Designing a minibinder against a bacterial DUF1653 protein

An isoleucine stands out on one strand of this target, a bacterial DUF1653 domain-containing protein. It comes just after three alanines and a lysine, a branched, greasy side chain following a stretch with little bulk. This strand is where the starting design, a 93-residue minibinder, was modelled to dock.

The target sequence, which may be one domain of the protein: MKKLIHVSCTSAYKYPERPQYLLVRGKKYTVISVLAAAKIQTAKPPFNLIHSYRVELKNGRIAEIQYEEQKGEWYLLNAEDFDEE

The starting binder: SKKRYVLSFTLNVDDKEYEVTVKRDEYDDYFDTELYVDGKLIKNPKIPKGEKKLPFKYEDKGKKITFILDDNNKLKIEYDGKRILTLQLSEEN

A model of the two together, with the target as the first chain:
């Protein structure tokens, strides 16, 4: 299930480069490492560039997050894993 | 074919970068799928819709990357035996 969230990143002047923490329903989750990333170009108009990440959080959880450049929005793909708060 | 689904992406894992392209042609009863890693075609037999899909396997210096494409055009990627990403193919055109 895909949920709109906030992600703080190190700056790249045109798009986020490295996630640093997530805000999920107001709770902060610090990213300690990026385990995998993919940069995806959509095949047809309107073209979009999607940045997908699998990250390890300080609390030991894994988050699968995705940035859609055309919308300028971050999504948490495994939001059900964060429902306990 | 009735429809074609595609996905092109750069995969970054373990400080390595791979260019991956997936092209899937849909027929009435099966899919015909081509998957490329850094230009190299990985062959997979045609499997009817609703049947268990075989992985596309790629090996790089002893590390295994596995791609499993389901009937809903979701590509599940494993690196060294662990699921790392799930990506969605989109209809071409």
């Amino acid at each position: 299930m895909k949920k709109l969230i906030h992600v703080s990143c190190t700056s790249a002047y045109k798009y986020p480069e490295r996630p640093q923490y997530l805000l999920v329903r107001g709770k902060k989750y610090t990213v300690i490492s990026v385990l995998a990333a993919a940069k995806i170009q959509t095949a047809k108009p309107p073209f979009n560039l999607i940045h997908s990440y699998r990250v390890e959080l300080k609390n030991g959880r894994i988050a699968e997050i995705q940035y859609e450049e055309q919308k300028g929005e971050w999504y948490l793909l495994n939001a059900e894993d964060f429902d306990e708060e | 074919s009735k429809k074609r689904y595609v996905l092109s992406f750069t995969l970054n894992v373990d400080d390595k970068e791979y260019e991956v392209t997936v092209k899937r042609d849909e027929y009435d009863d099966y899919f015909d799928t081509e998957l490329y890693v850094d230009g190299k075609l990985i062959k997979n037999p045609k499997i009817p819709k609703g049947e268990k899909k075989l992985p596309f396997k790629y090996e790089d210096k002893g590390k295994k990357i596995t791609f499993i494409l389901d009937d809903n055009n979701k590509l599940k990627i494993e690196y060294d035996g662990k699921r790392i990403l799930t990506l969605q193919l989109s209809e071409e055109n």

All structures and effects on binding described here were computed by a model, and none was measured. A script chose the mutations, always in the binder, and each design was built from and compared with the best so far, called the reference.

At the start, the binder's first strand paired with the target like a neighbor in a beta sheet. Binder residues S8, T10 and N12 made backbone hydrogen bonds with target residues Q41, K39 and A37, respectively. The binder's F9 lay against that isoleucine, I40. From the binder's ninth strand, L87 also reached I40, while I84 and L85 rested on the target's A36.

The first design carried L87M, and predicted affinity fell. The leucine had sat against the target's I40, but with methionine the model could not place the binder reliably. Methionine is also hydrophobic, though unbranched and more flexible, so greasiness alone may not be enough here. L87 stayed.

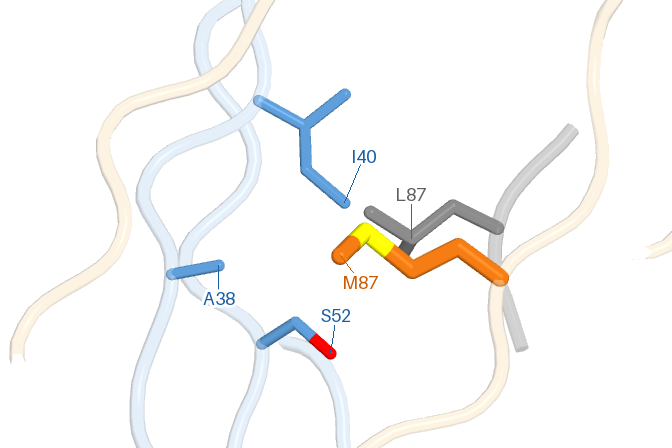
L87M near target residues A38, I40 and S52, with the old side chain in gray, the new one in orange and the target's residues in blue. Each close-up shows one of several predicted models, with close polar atoms joined by dashes; the text counts only contacts that most of the models share.

With L85F, the binder became more likely to bind, by the model. Leucine at this ninth-strand position had reached only the target's A36. Phenylalanine kept that contact and spread across A37, A38, S52 and Y53, and the binder's I84 now met the target's R54 as well. Small side chains such as alanine and serine leave room above a sheet, and a broad nonpolar ring plausibly filled it. This design became the reference.

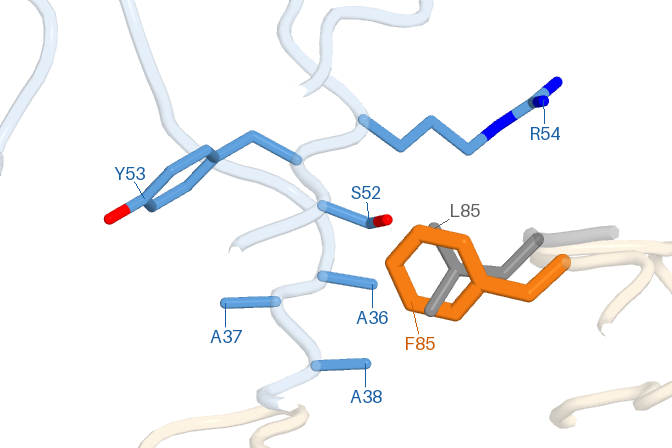
L85F among target residues A36, A37, A38, S52, Y53 and R54.

N93D, at the binder's last residue, left predicted affinity about the same. The asparagine had only grazed the target's K44, and the aspartate made no lasting contact. An acid near a lysine might look like a ready salt bridge, but chain ends tend to be mobile and well hydrated, which may explain why none held. The mutation was not kept.

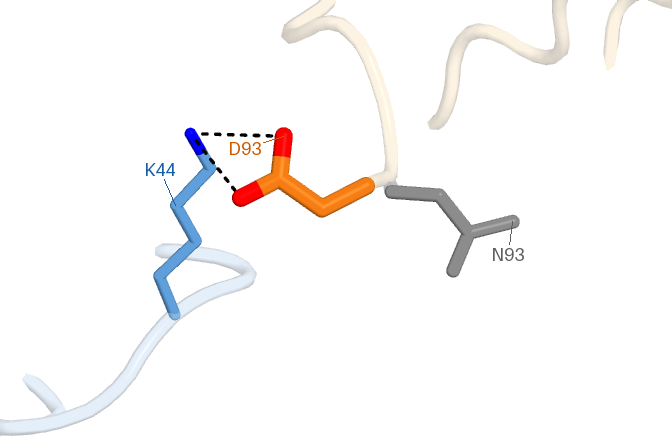
N93D and the target's K44.

The next design combined L7R, L11Q, R83W and E92H, and predicted affinity fell sharply. All the original residues had been on the fringe of the interface: L7 by the target's I40, L11 by A37 and A38, R83 by R54, and E92 by K44. Afterward there was no dependable model of the complex. Replacing two leucines with polar residues could have unsettled the binder's pairing strand, although the blame cannot be assigned to any one mutation. All were discarded.

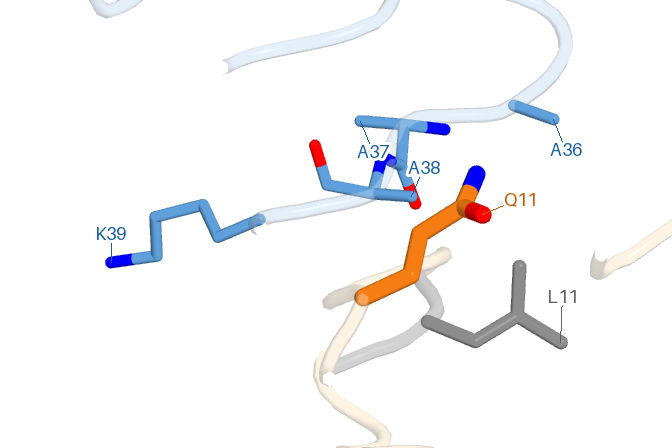
L11Q, laid onto the earlier design's pose, with target residues A36, A37, A38 and K39.

R83Y came next, and predicted affinity rose. The binder's arginine, on the ninth strand, had hardly met the target's R54, whereas tyrosine settled against it. Two arginines repel each other, while an aromatic ring can lie along an arginine's chain and flat charged tip, so the swap probably made a poor neighbor into a compatible one. The binder's I84 lost its own contact with R54, but Y83 joined the reference on the net gain.

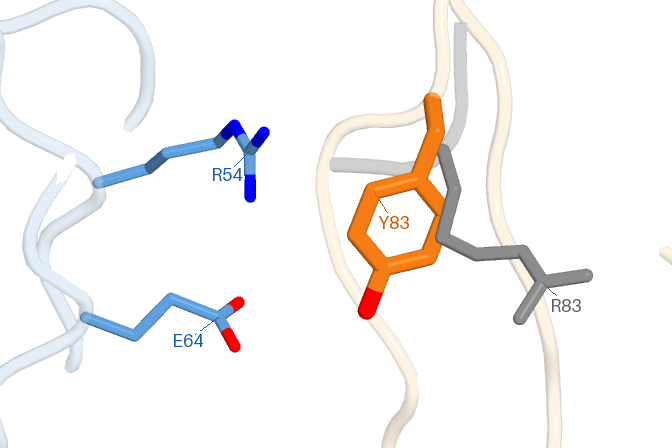
R83Y beside target residues R54 and E64.

Together, F9Y, N12D, V13I and E92R made the binder far less likely to bind, by the model. On the first strand, F9 had covered the target's I40, N12 had leaned on A37 and bonded to its backbone, and V13 had rested on A36. The loop residue E92 had merely brushed K44. The mutant could not be docked with confidence. A new hydroxyl and a new charge along the paired strand may have been costly to shield from water, but their effects were not separated from the rest. The reference was unchanged.

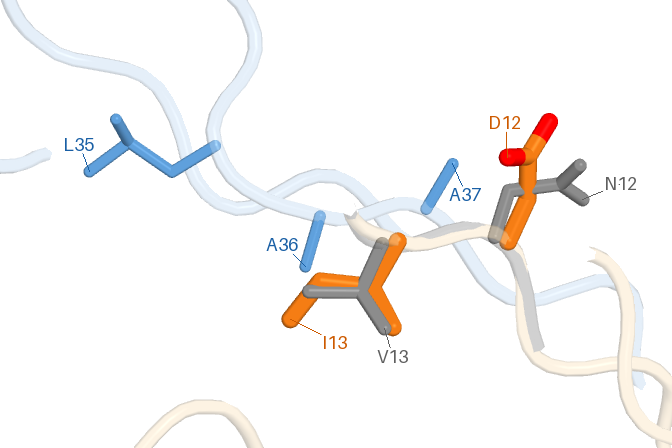
N12D and V13I with target residues L35, A36 and A37.

A design with S8N, I84L, L87F and S90D was more likely to bind, by the model. Position 8 kept its backbone bond to the target's Q41, and position 84 stayed on A36. Where L87 had touched only I40, F87 also covered A38 and S52, extending the aromatic surface begun by the binder's F85. In a binder loop, S90 had made no regular contact, but D90 lay against the target's A43 and hydrogen bonded to its backbone. The wider reach of the ring is an attractive explanation, though this design cannot show which mutation mattered. The whole set passed into the reference.

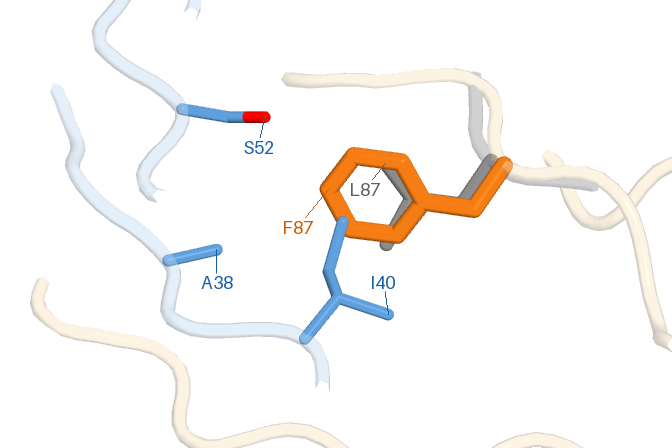
L87F with target residues A38, I40 and S52.

F85K sent predicted affinity steeply down. By then the binder's F85 spanned the target's A36, A37, A38, S52, Y53 and R54, and with lysine the model found no convincing arrangement of the two proteins. Lysine lacks the ring's flat face and brings a charge that prefers water, both likely drawbacks on this patch. F85 was retained.

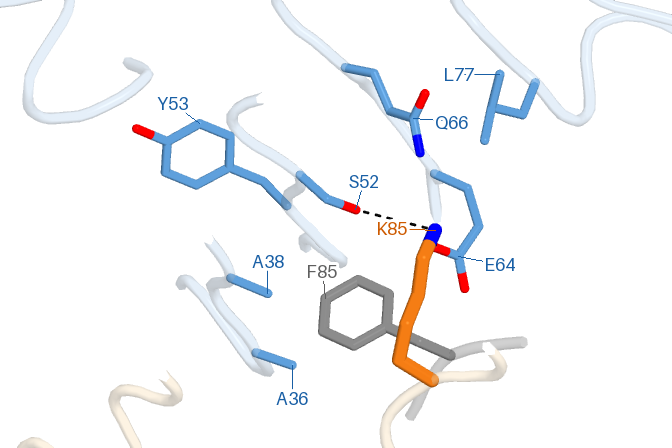
F85K with target residues A36, A38, S52, Y53, E64, Q66 and L77.

At the same position, F85Y also made the binder much less likely to bind, by the model. Tyrosine adds only a hydroxyl to the ring that had covered the target's alanines and the S52 to R54 stretch, yet the predicted docking became unreliable. Perhaps the hydroxyl had no room, or no hydrogen bond partner once buried. Taken with leucine and lysine, this suggested a need for a side chain both broad and entirely nonpolar. The reference kept its phenylalanine.

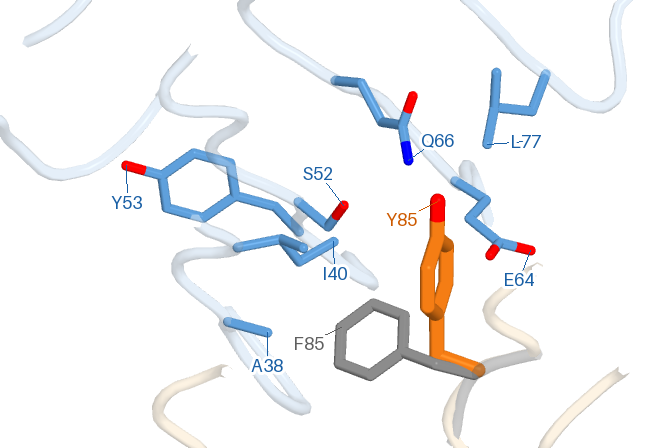
F85Y, laid onto the earlier design's pose, with target residues A38, I40, S52, Y53, E64, Q66 and L77.

Predicted affinity fell when Y83I was paired with D90K. The tyrosine's packing against the target's R54 gave way to a hydrogen bond from the binder's backbone. Lysine at 90 lost both the bond to A43 and the contact with it, and the binder's V13 came away from A36. Losing the ring beside R54 may have hurt, as might bringing a positive charge toward the target's K44, but the two changes were not told apart. Neither was adopted.

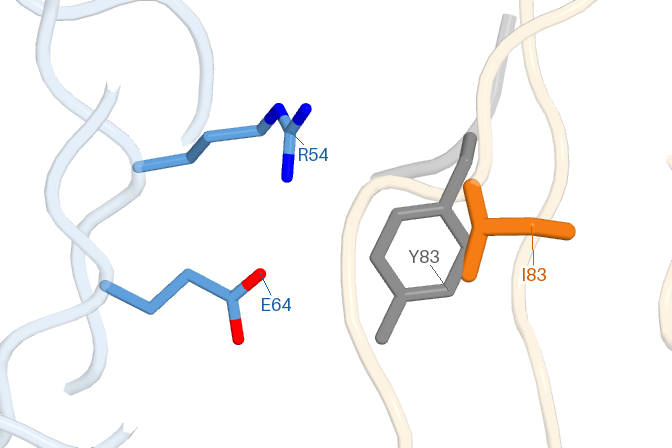
Y83I next to target residues R54 and E64.

N12Y, V13I, L84D and D90L were then made together, and predicted affinity dropped a long way. In the reference, the binder's N12 paired with the target's A37, V13 and L84 shared A36, and D90 held A43. The mutant gave no trustworthy pose to compare with these. Aspartate is a poor chemical match for an alanine's methyl group, which makes L84D a suspect, though crowding from the larger residues at 12 and 13 is also possible. The design was dropped.

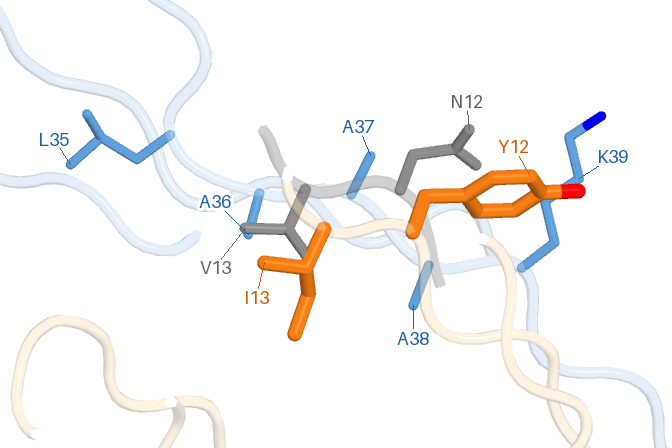
N12Y and V13I along target residues L35, A36, A37, A38 and K39.

L84M on its own left the binder less likely to bind, by the model. Methionine rested on the target's A36 just as leucine had, so the contacts did not explain the decline. One possibility is that a branched side chain, like the leucine or the original isoleucine, pays less to be held in place. L84 remained.

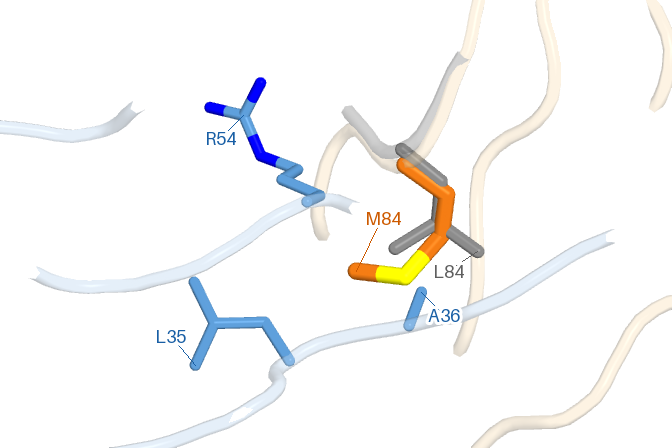
L84M near target residues L35, A36 and R54.

After D90A, predicted affinity was essentially unchanged. The aspartate had touched the target's A43 and bonded to its backbone, and alanine did neither. A hydrogen bond at an exposed edge often just replaces one with water, which could be why this one was dispensable. It also hinted that the earlier gain involving S90D owed more to the accompanying mutations. With nothing gained, the reference kept D90.

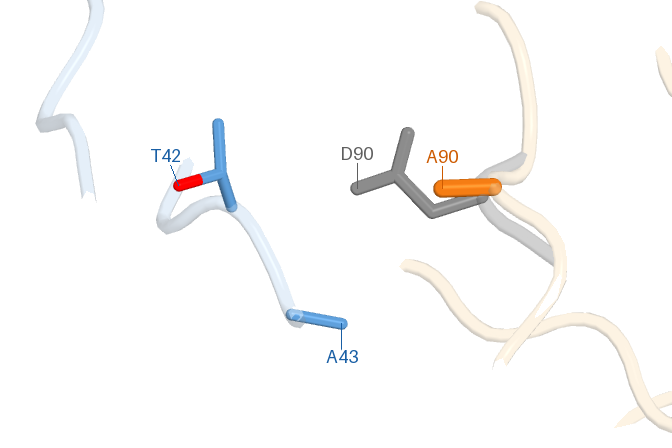
D90A by target residues T42 and A43.

The combination of F9H, N12V, L84M and F87V brought a large fall in predicted affinity. The binder's F9 and F87 had both lain on the target's I40, with F87 also reaching A38 and S52, while N12 met A37 and L84 met A36. The model no longer settled on a credible complex. A more polar ring at 9 and a much smaller residue at 87 probably thinned the nonpolar cover over I40, but L84M had already been unfavorable alone and N12V may have contributed. None was carried forward.

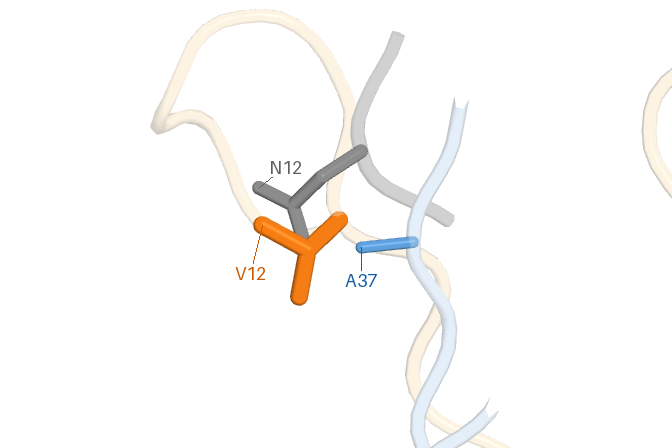
N12V and the target's A37.

With N72K and E92V, both in binder loops, predicted affinity rose. Position 72 had no consistent contact with the target before or after. E92 had none in the reference either, but valine nestled against the target's A43, and the binder's V6 now did too. A small hydrophobic cluster around that alanine is a plausible source of the gain, although an indirect effect of K72 cannot be excluded. Both mutations entered the reference.

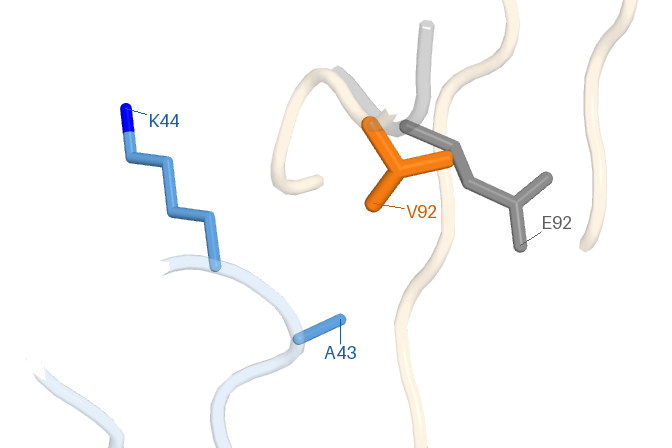
E92V with target residues A43 and K44.

V6R and N44H together made the binder neither more nor less likely to bind, by the model. On the first strand, V6 had pressed against the target's A43, which arginine only skimmed. The binder's position 44, in a loop, stayed clear of the target with either residue. The V6 contact therefore seemed to count for little, unless the two changes offset each other. The reference stood.

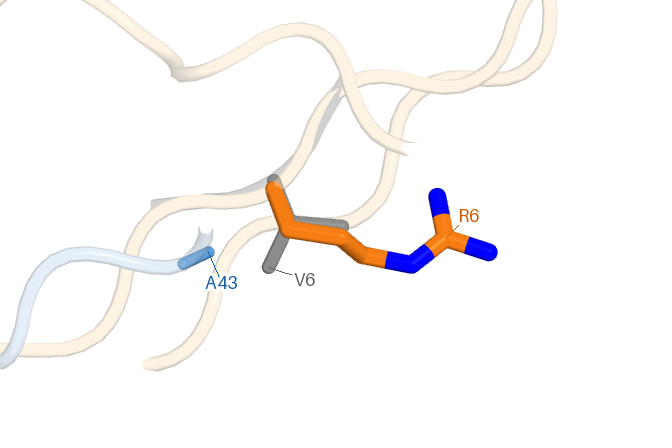
V6R near the target's A43.

The best design overall was the one made by adding N72K and E92V. It differed from the start by S8N, N72K, R83Y, I84L, L85F, L87F, S90D and E92V. By the model, it was far more likely to bind than the starting design, and its interface was predicted with confidence.

Its sequence: SKKRYVLNFTLNVDDKEYEVTVKRDEYDDYFDTELYVDGKLIKNPKIPKGEKKLPFKYEDKGKKITFILDDKNKLKIEYDGKYLFTFQLDEVN

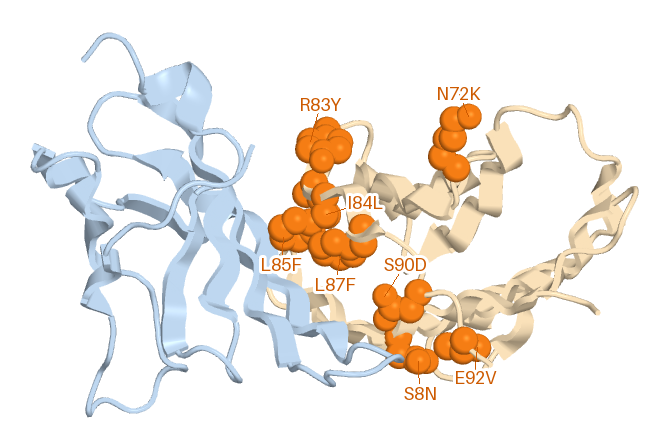
The whole final complex, with the target in pale blue, the binder in pale orange and the side chains that differ from the start as orange spheres.

For this target, the predictions favor a binder that pairs a strand with the backbone of A37, K39 and Q41, here through binder positions 12, 10 and 8, and covers the neighboring surface with nonpolar side chains. The clearest preference is for phenylalanine at binder position 85, over the target's A36 to A38 and S52 to R54. Tyrosine at 83 suits the target's R54 better than arginine, and leucine at 84 suits A36 better than methionine. Phenylalanines at 9 and 87 cover I40, and valines at 13 and 92 meet A36 and A43, though none of these was tested alone.

The predictions argue against a charge or even a hydroxyl at binder position 85, and against methionine in place of leucine at 84 or 87. Designs that changed several first-strand residues at once consistently fared badly. Polar contacts at the rim, from binder positions 90 and 93, mattered little to predicted affinity, so the model favors attention to the close fit over the target's alanines and I40.